Researcher: The starting design is an antibody Fv against an immunity protein from Pseudomonas, possibly a single domain of it.

Starting design: VH: QVQLVESGGGVVRPGRSLRLSCAASGFTFRIYGMNWVRQAPGKGLEWVAYIRFDGSEKYYRDSVKGRFTISRDDSKNTLYLQMNSLRTEDTAVYYCARNSFLFLRSSGFGAGIKVWGLGTTVTVSS VL: DIVMTQSPLSLSVTPGEPASISCRSSQSLLDSEGYTYLDWYLQKPGHSPQLLIYLVSNRDSGVPDRFSGSGSGTEYTLKISRVEAEDVGVYYCMQGLSVPATFGQGTKLEIK

Target: MNIIEQIVKNEPLEEIVTVFALLKPLPHLDMMIRRHNPELVQHGELERTYTKLFEAGILAIGQKGLCIKGPNWKAPKFFLEKRYT

Predicted structure:
């Protein structure tokens, strides 16, 4: 089980998006999450999570479908703890 | 409740203009790409135009390019379609439609057109 | 323009039986990052279209699991494992890979 799969299976959606929205466009992140943990996103949770993070200033709109860090961005716990490295 | 409501349809002669409006509510309008899709009487669906969430890119089907202009006013949560030089083949129900994805590829696209209005009817006849 | 061709154009199904609708594209719908931009829509009589399936095989929220999508390259299929009366209407495939976005001609599903 690769590192991305472990993160998607074990971490909250909000924390997953906080990191991976910087690296993958939303359609690609949606497909990745659905592949490994579809329960996280089967009721439109992904779009709502993006919206929440934009409104909180955690994410901001970037280029080519990527987000950038917003002024209130903070690394999630699993990232700070290097839980998967 | 997520909702799109079109208005501005009507009956006009060829060569005239109409402006369609689409009022959005129940979601954060300014972060979604928007589309117009039309359906001629008894026919299938036909994509017409797209506007990016920030208005920076607009795309049109060839048969309307130069005659139709898509626009948005995020302060009013409203999408528009200005239709000039109308032709009889523009006769259709026009749907306002929102993508399910917040961002598009630069290839101009809206995968998953999830939220649709009820449509407004445009009839162009002599 | 990418041409989308559906077959059959009309389908009459006994309730409880399966149905299958094919869609062919004039070129591959696969993008450079490995995603295939093919959607399925249902338009029930007197209603606006509704999204069923996006990116080939992902059911939209609230869509029953009797609907499934599959395919790759230029050939795609929508399957309904057990047709119900509420499934009547016109089904459209749509490609979203390139501008202009294009729909198939539609497949009318009826109950016999």

How does the antibody sit on the target?

Modeller: The prediction cannot place it with confidence. All the structures and effects on binding I describe are computed, and none is a laboratory measurement. H: and L: mark the antibody's heavy and light chains, residues without a prefix are the target's, and numbering is sequential along each chain.

Researcher: What happens with H:R98D in CDR-H3 and L:Y35R in CDR-L1?

Modeller: The pair is predicted to impair binding. It reverses one charge and replaces an aromatic ring with another charge. Neither version has a reliable pose, so contacts offer no explanation, and the starting design stays.

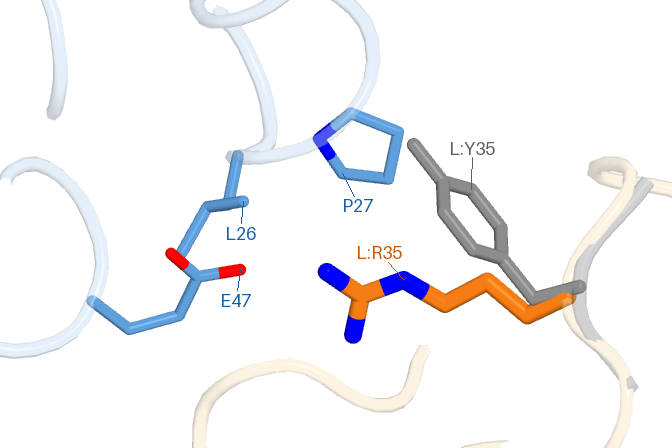
L:Y35R near Leu26, Pro27 and Glu47, with the old binder laid onto the new pose, the old side chain gray, the new one orange and the target's residues blue. Each close-up shows one of several predicted models, with close polar atoms joined by dashes; the text follows the consensus of the predictions, so the two can differ.

Researcher: And H:F101L in CDR-H3 with L:N58F in CDR-L2?

Modeller: This is favored by the calculation and becomes the best design so far. A definite pose appears, with H:Leu101 against the target's Glu47 and Phe54, and L:Phe58 against Pro27. Nonpolar side chains on two helical patches plausibly anchor the antibody, though their contributions cannot be separated.

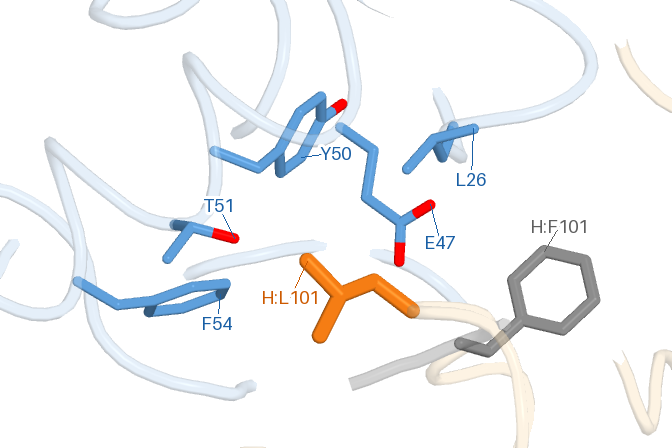
H:F101L with the target's Leu26, Glu47, Tyr50, Thr51 and Phe54.

Researcher: From there, what about H:R52E in CDR-H2 and L:E33R in CDR-L1?

Modeller: They are predicted to be damaging and are dropped. H:Arg52 has no consistent target contact, but L:Glu33 forms a salt bridge with the target's Lys64. Arginine there would set two positive charges together, which may be why the pose becomes uncertain, although the heavy-chain reversal could also contribute.

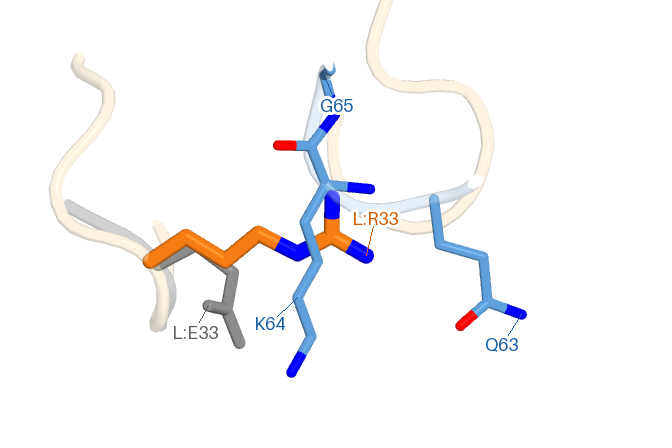
L:E33R laid onto the earlier pose, beside the target's Gln63, Lys64 and Gly65.

Researcher: How does H:T28N in CDR-H1 fare?

Modeller: It is predicted to be tolerated, with no gain, so threonine stays. H:Thr28 rests against the target's Glu55 and hydrogen-bonds to it. Asparagine keeps the contact without the bond, suggesting that this bond matters little.

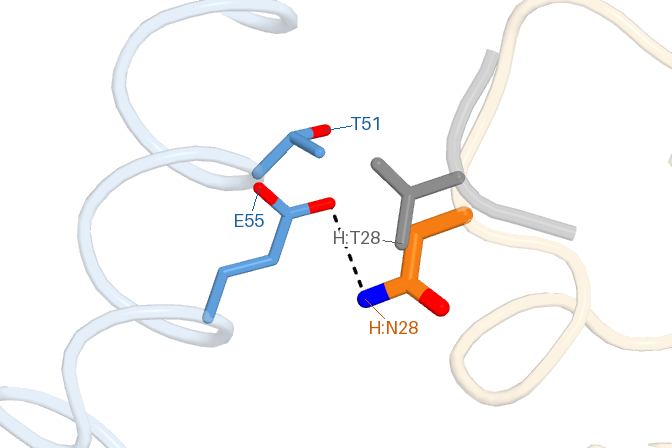
H:T28N beside the target's Thr51 and Glu55.

Researcher: What about H:T28A together with H:L101K?

Modeller: The calculation strongly disfavors them, and the antibody loses its defined placement. Alanine cannot make the side-chain bond to Glu55, while lysine puts a charge where leucine meets Glu47 and Phe54. Since that bond seems dispensable, I suspect the lysine, but the pair does not isolate it.

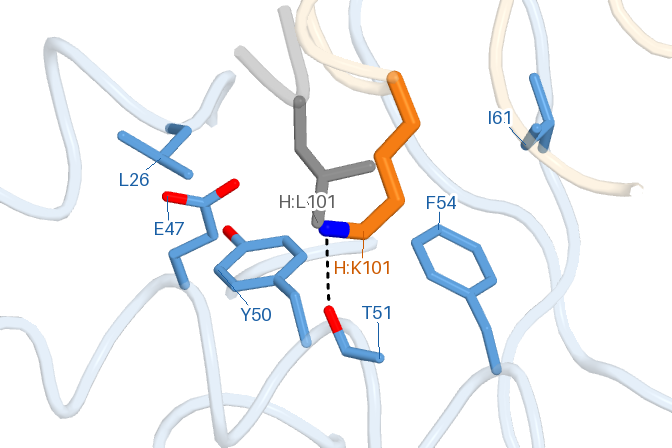
H:L101K among the target's Glu47, Tyr50, Thr51 and Phe54.

Researcher: And H:R30Y with H:Y32R, both in CDR-H1?

Modeller: Binding is predicted to be impaired, so neither is kept. H:Arg30 only grazes Glu55, whereas H:Tyr32 hydrogen-bonds to Thr51. Trading that ring for a flexible, charged side chain may unsettle the loop, but the variant has no dependable pose to confirm this.

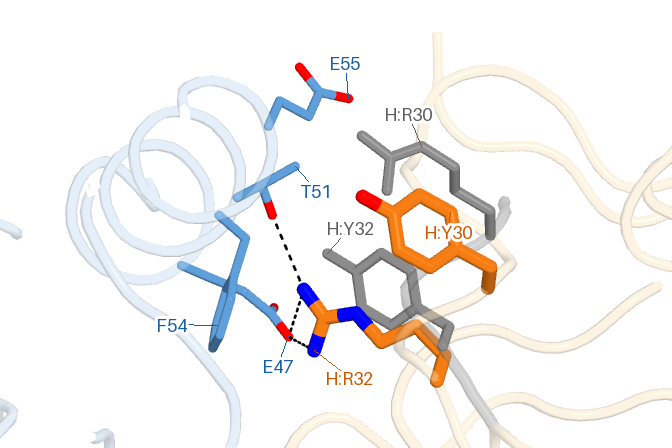
H:Y32R and H:R30Y with the target's Glu47, Thr51, Phe54 and Glu55.

Researcher: In the same loop, what do H:I31L and H:Y32F do?

Modeller: They are predicted to improve binding, and both carry forward. H:Ile31 touches Thr51 and Phe54, while leucine keeps only Thr51. Without its hydroxyl, H:Phe32 gives up the Thr51 bond and lies against Glu47. Elsewhere, H:Leu104 reaches Phe54, H:Arg105 reaches Ile61, and the backbone of L:Arg59 hydrogen-bonds to Arg34. The benefit may come from this wider reseating.

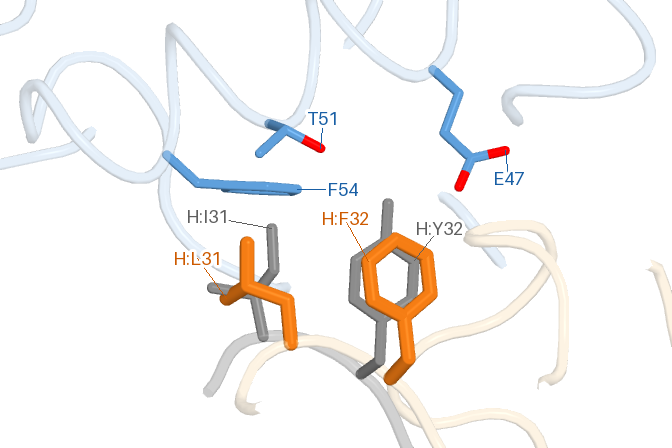
H:I31L and H:Y32F with the target's Glu47, Thr51 and Phe54.

Researcher: What follows from L:Y35R with L:F58N?

Modeller: That combination is predicted to be severely damaging. L:Tyr35 hydrogen-bonds to the backbone of Lys64, whereas arginine merely brushes Pro25 and His28. L:Phe58 covers Pro27, His28 and Met31, while the smaller, polar asparagine scarcely reaches Met31. CDR-H3 also shifts, with H:Phe103 taking over Phe54 and Ile61 and bonding to Gly65, which apparently cannot offset the light chain's losses.

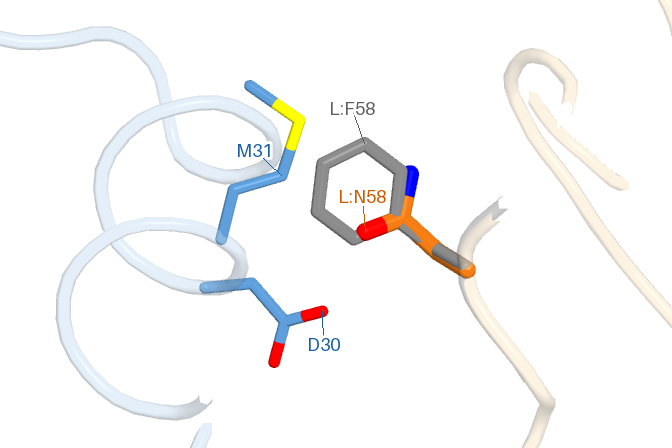
L:F58N near the target's Asp30 and Met31, with the old binder laid onto the new pose.

Researcher: And H:L101R with the framework substitution L:Y54M?

Modeller: These are strongly disfavored by the calculation, and no trustworthy pose remains. In the best design so far, H:Leu101 lies against Glu47 and L:Tyr54 against Pro27. A positive charge near Glu47 might look attractive, yet both designs with one at H:101 fare badly. I infer a preference for nonpolar packing, although each includes a second substitution.

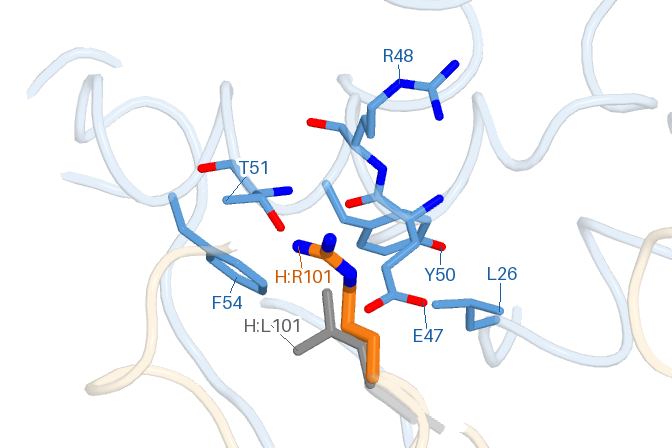
H:L101R laid onto the earlier pose, near the target's Glu47, Arg48, Tyr50 and Phe54.

Researcher: What does H:R98Y do alone?

Modeller: It is predicted to impair binding, so arginine stays. H:Arg98 forms a salt bridge with Glu47, which neutral tyrosine hardly contacts. H:Leu101 gains Phe54, but contacts with Ile61, His28 and Arg34 disappear elsewhere. As a single substitution, this supports the value of the charge pair.

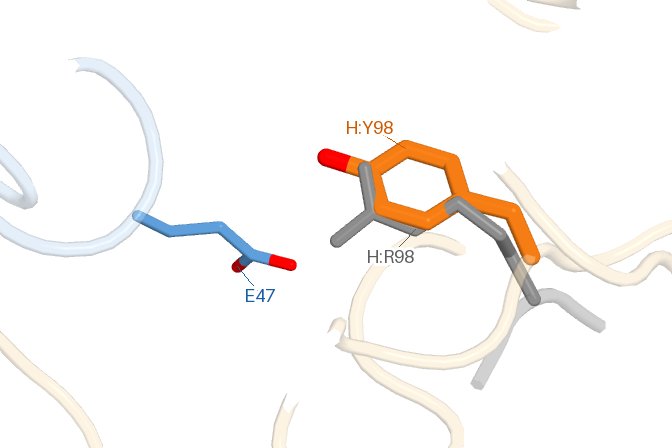
H:R98Y beside the target's Glu47.

Researcher: How about L:Y54R with L:D60E in CDR-L2?

Modeller: The pair is predicted to be tolerated but brings no advantage and is not kept. Arginine loses most of the tyrosine's contact with Pro27, and either acid at L:60 only skims Arg34. In CDR-H3, H:Leu101 and H:Phe103 gain contacts with target aromatics as H:Leu104 and H:Arg105 release Phe54 and Ile61. The changes may roughly cancel.

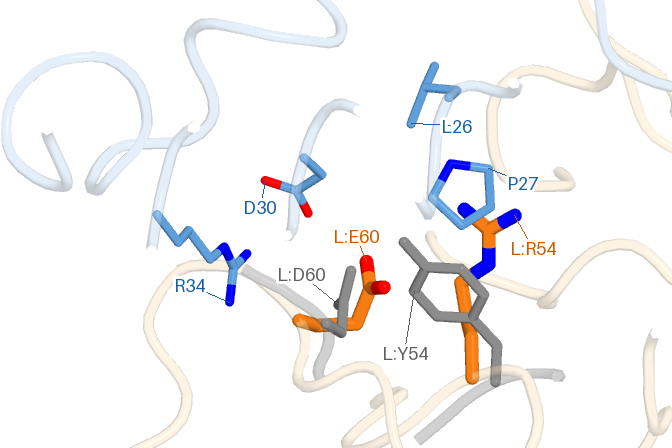
L:Y54R and L:D60E with the target's Leu26, Pro27, Asp30 and Arg34.

Researcher: And H:R105F in CDR-H3?

Modeller: Predicted binding is essentially unchanged, and arginine remains. H:Arg105 touches Ile61, whereas phenylalanine settles among Tyr50, Phe54, Gly65 and Cys67, with a backbone hydrogen bond to Gly65. H:Leu101 also gains Tyr50. A ring seems suited to this largely nonpolar patch, so the contacts do not explain the lack of benefit.

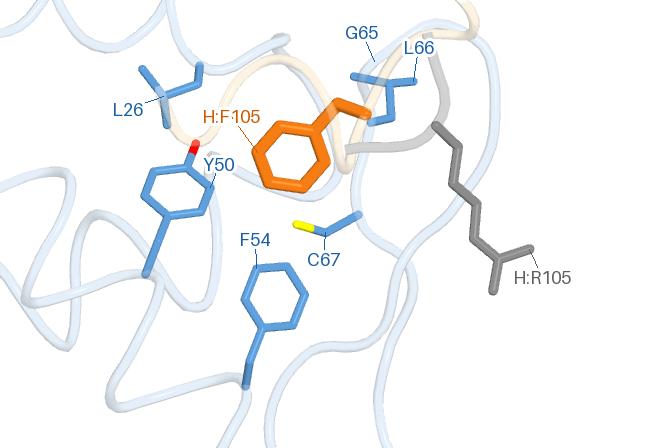
H:R105F with the target's Tyr50, Phe54, Gly65 and Cys67.

Researcher: What about H:F32N with H:S107Y, further along CDR-H3?

Modeller: The calculation disfavors this design. Unlike serine, H:Tyr107 reaches Pro25, Lys64 and Gly65, bonding to the Lys64 backbone, and other CDR-H3 residues add contacts. However, H:Asn32 loses the ring's hold on Glu47, while H:Leu104, H:Arg105 and L:Tyr54 come away from Phe54, Ile61 and Pro27. The new contacts seem a poor exchange for that packing.

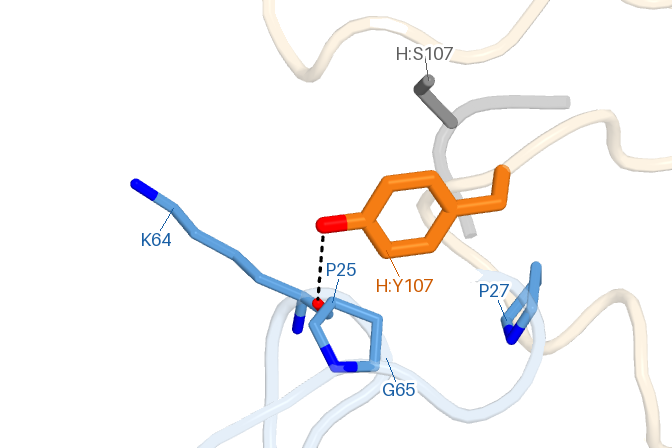
H:S107Y with the target's Pro25, Pro27, Lys64 and Gly65.

Researcher: And H:K114N in CDR-H3 with L:F58I?

Modeller: Together they are predicted to be damaging. H:Asn114 hydrogen-bonds to Glu47, which lysine only grazes, but L:Ile58 makes no lasting contact where phenylalanine spans Pro27, His28 and Met31. H:Leu104 also moves from Phe54 to Pro27, and H:Arg105 leaves Ile61. Hydrophobicity alone may be insufficient at L:58 without the reach of a ring.

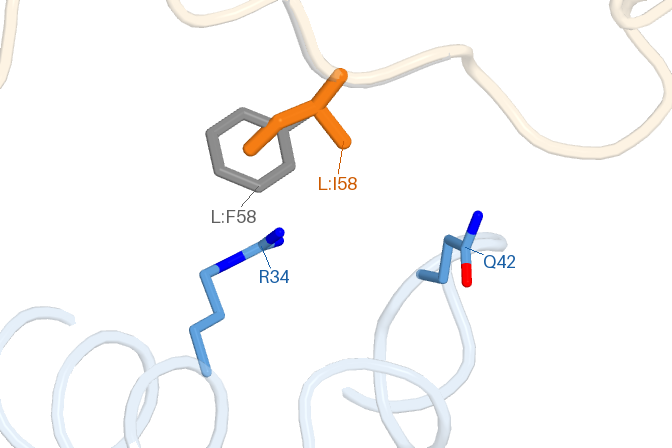
L:F58I near the target's Arg34 and Gln42, with the old binder laid onto the new pose.

Researcher: What does H:R52K do?

Modeller: It is predicted to be highly advantageous, giving a new best design so far. Neither arginine nor lysine holds a target contact here, so the effect appears indirect. CDR-H3 rearranges: H:Leu102 meets Leu26, and H:Phe103 takes Phe54 and Ile61 from H:Leu104 and H:Arg105. That may fit the nonpolar surface better, but a similar shift occurs in the design with L:Y35R and L:F58N, so it is no guarantee.

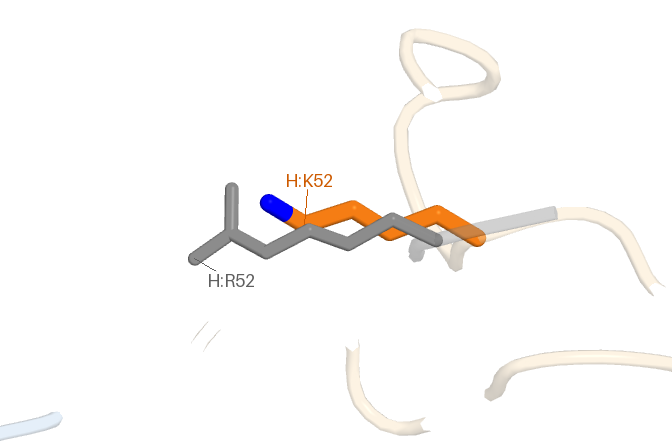
H:R52K, with no target residue close enough to be drawn.

Researcher: On that background, how do L:F58W and L:D60Y fare?

Modeller: They are predicted to impair binding greatly. Tryptophan keeps the contacts with Pro27, His28 and Met31. L:Tyr60 lacks the aspartate's marginal contact with Arg34, and the bond from the L:Arg59 backbone to Arg34 disappears. Removing an acid near these two arginines may leave their repulsion unbalanced, though the bulkier tryptophan could also be responsible.

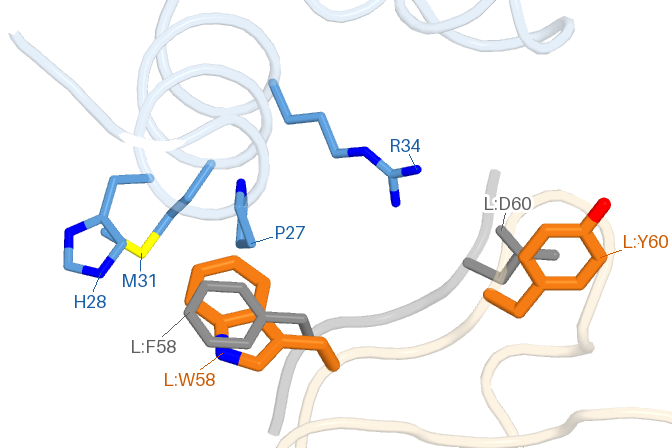
L:F58W and L:D60Y with the target's Pro27, His28, Met31 and Arg34.

Researcher: And H:F103W in CDR-H3 with L:F58Q?

Modeller: This pair is disfavored by the calculation. H:Trp103 retains Phe54, Ile61 and Gly65, including the backbone bond, but loses Tyr50. Polar L:Gln58 only brushes Pro27 and Met31 and misses His28. Either loss of packing could account for the result.

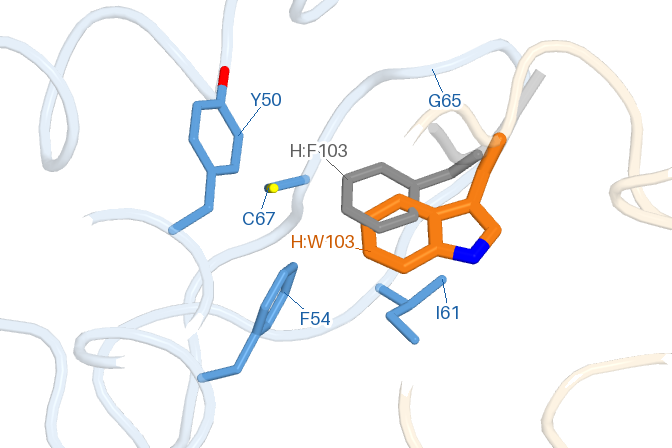
H:F103W among the target's Tyr50, Phe54, Ile61, Gly65 and Cys67.

Researcher: Which design is best overall?

Modeller: The one combining H:I31L, H:Y32F, H:R52K, H:F101L and L:N58F. It is strongly favored over the start by the calculation, and its interface is predicted with moderate confidence.

Final design: VH: QVQLVESGGGVVRPGRSLRLSCAASGFTFRLFGMNWVRQAPGKGLEWVAYIKFDGSEKYYRDSVKGRFTISRDDSKNTLYLQMNSLRTEDTAVYYCARNSLLFLRSSGFGAGIKVWGLGTTVTVSS VL: DIVMTQSPLSLSVTPGEPASISCRSSQSLLDSEGYTYLDWYLQKPGHSPQLLIYLVSFRDSGVPDRFSGSGSGTEYTLKISRVEAEDVGVYYCMQGLSVPATFGQGTKLEIK

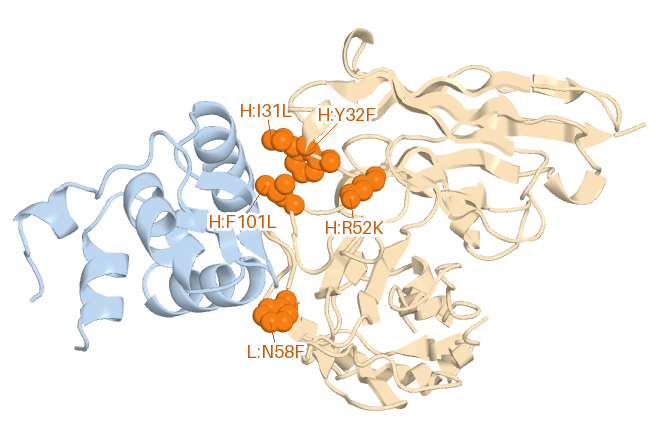
The whole final complex, with the target pale blue, the binder pale orange and side chains that differ from the start as orange spheres.

Researcher: What does this target want from a binder?

Modeller: The predictions favor a nonpolar stretch of CDR-H3, with H:Leu101 against Glu47, Tyr50 and Phe54, H:Leu102 against Leu26 and Pro27, and H:Phe103 among Tyr50, Phe54 and Ile61, its backbone bonded to Gly65. Single substitutions support arginine at H:98, paired with Glu47, and lysine over arginine at H:52, outside the direct contacts.

In CDR-H1, they favor H:Leu31 and H:Phe32 together, against Thr51 and Glu47, while H:28 accepts threonine or asparagine beside Glu55. In the light chain, they favor phenylalanine at L:58 over Pro27, His28 and Met31, with L:Tyr54 and L:Leu55 also on Pro27, and acidic residues at L:33 and L:60 near Lys64 and Arg34.

They argue against positive charge at H:101 or L:33, losing the ring at H:32 or L:35, and replacing L:Phe58, although these warnings all rest on paired substitutions. Extra contacts alone do not ensure better predicted binding, especially when existing packing is given up to make them.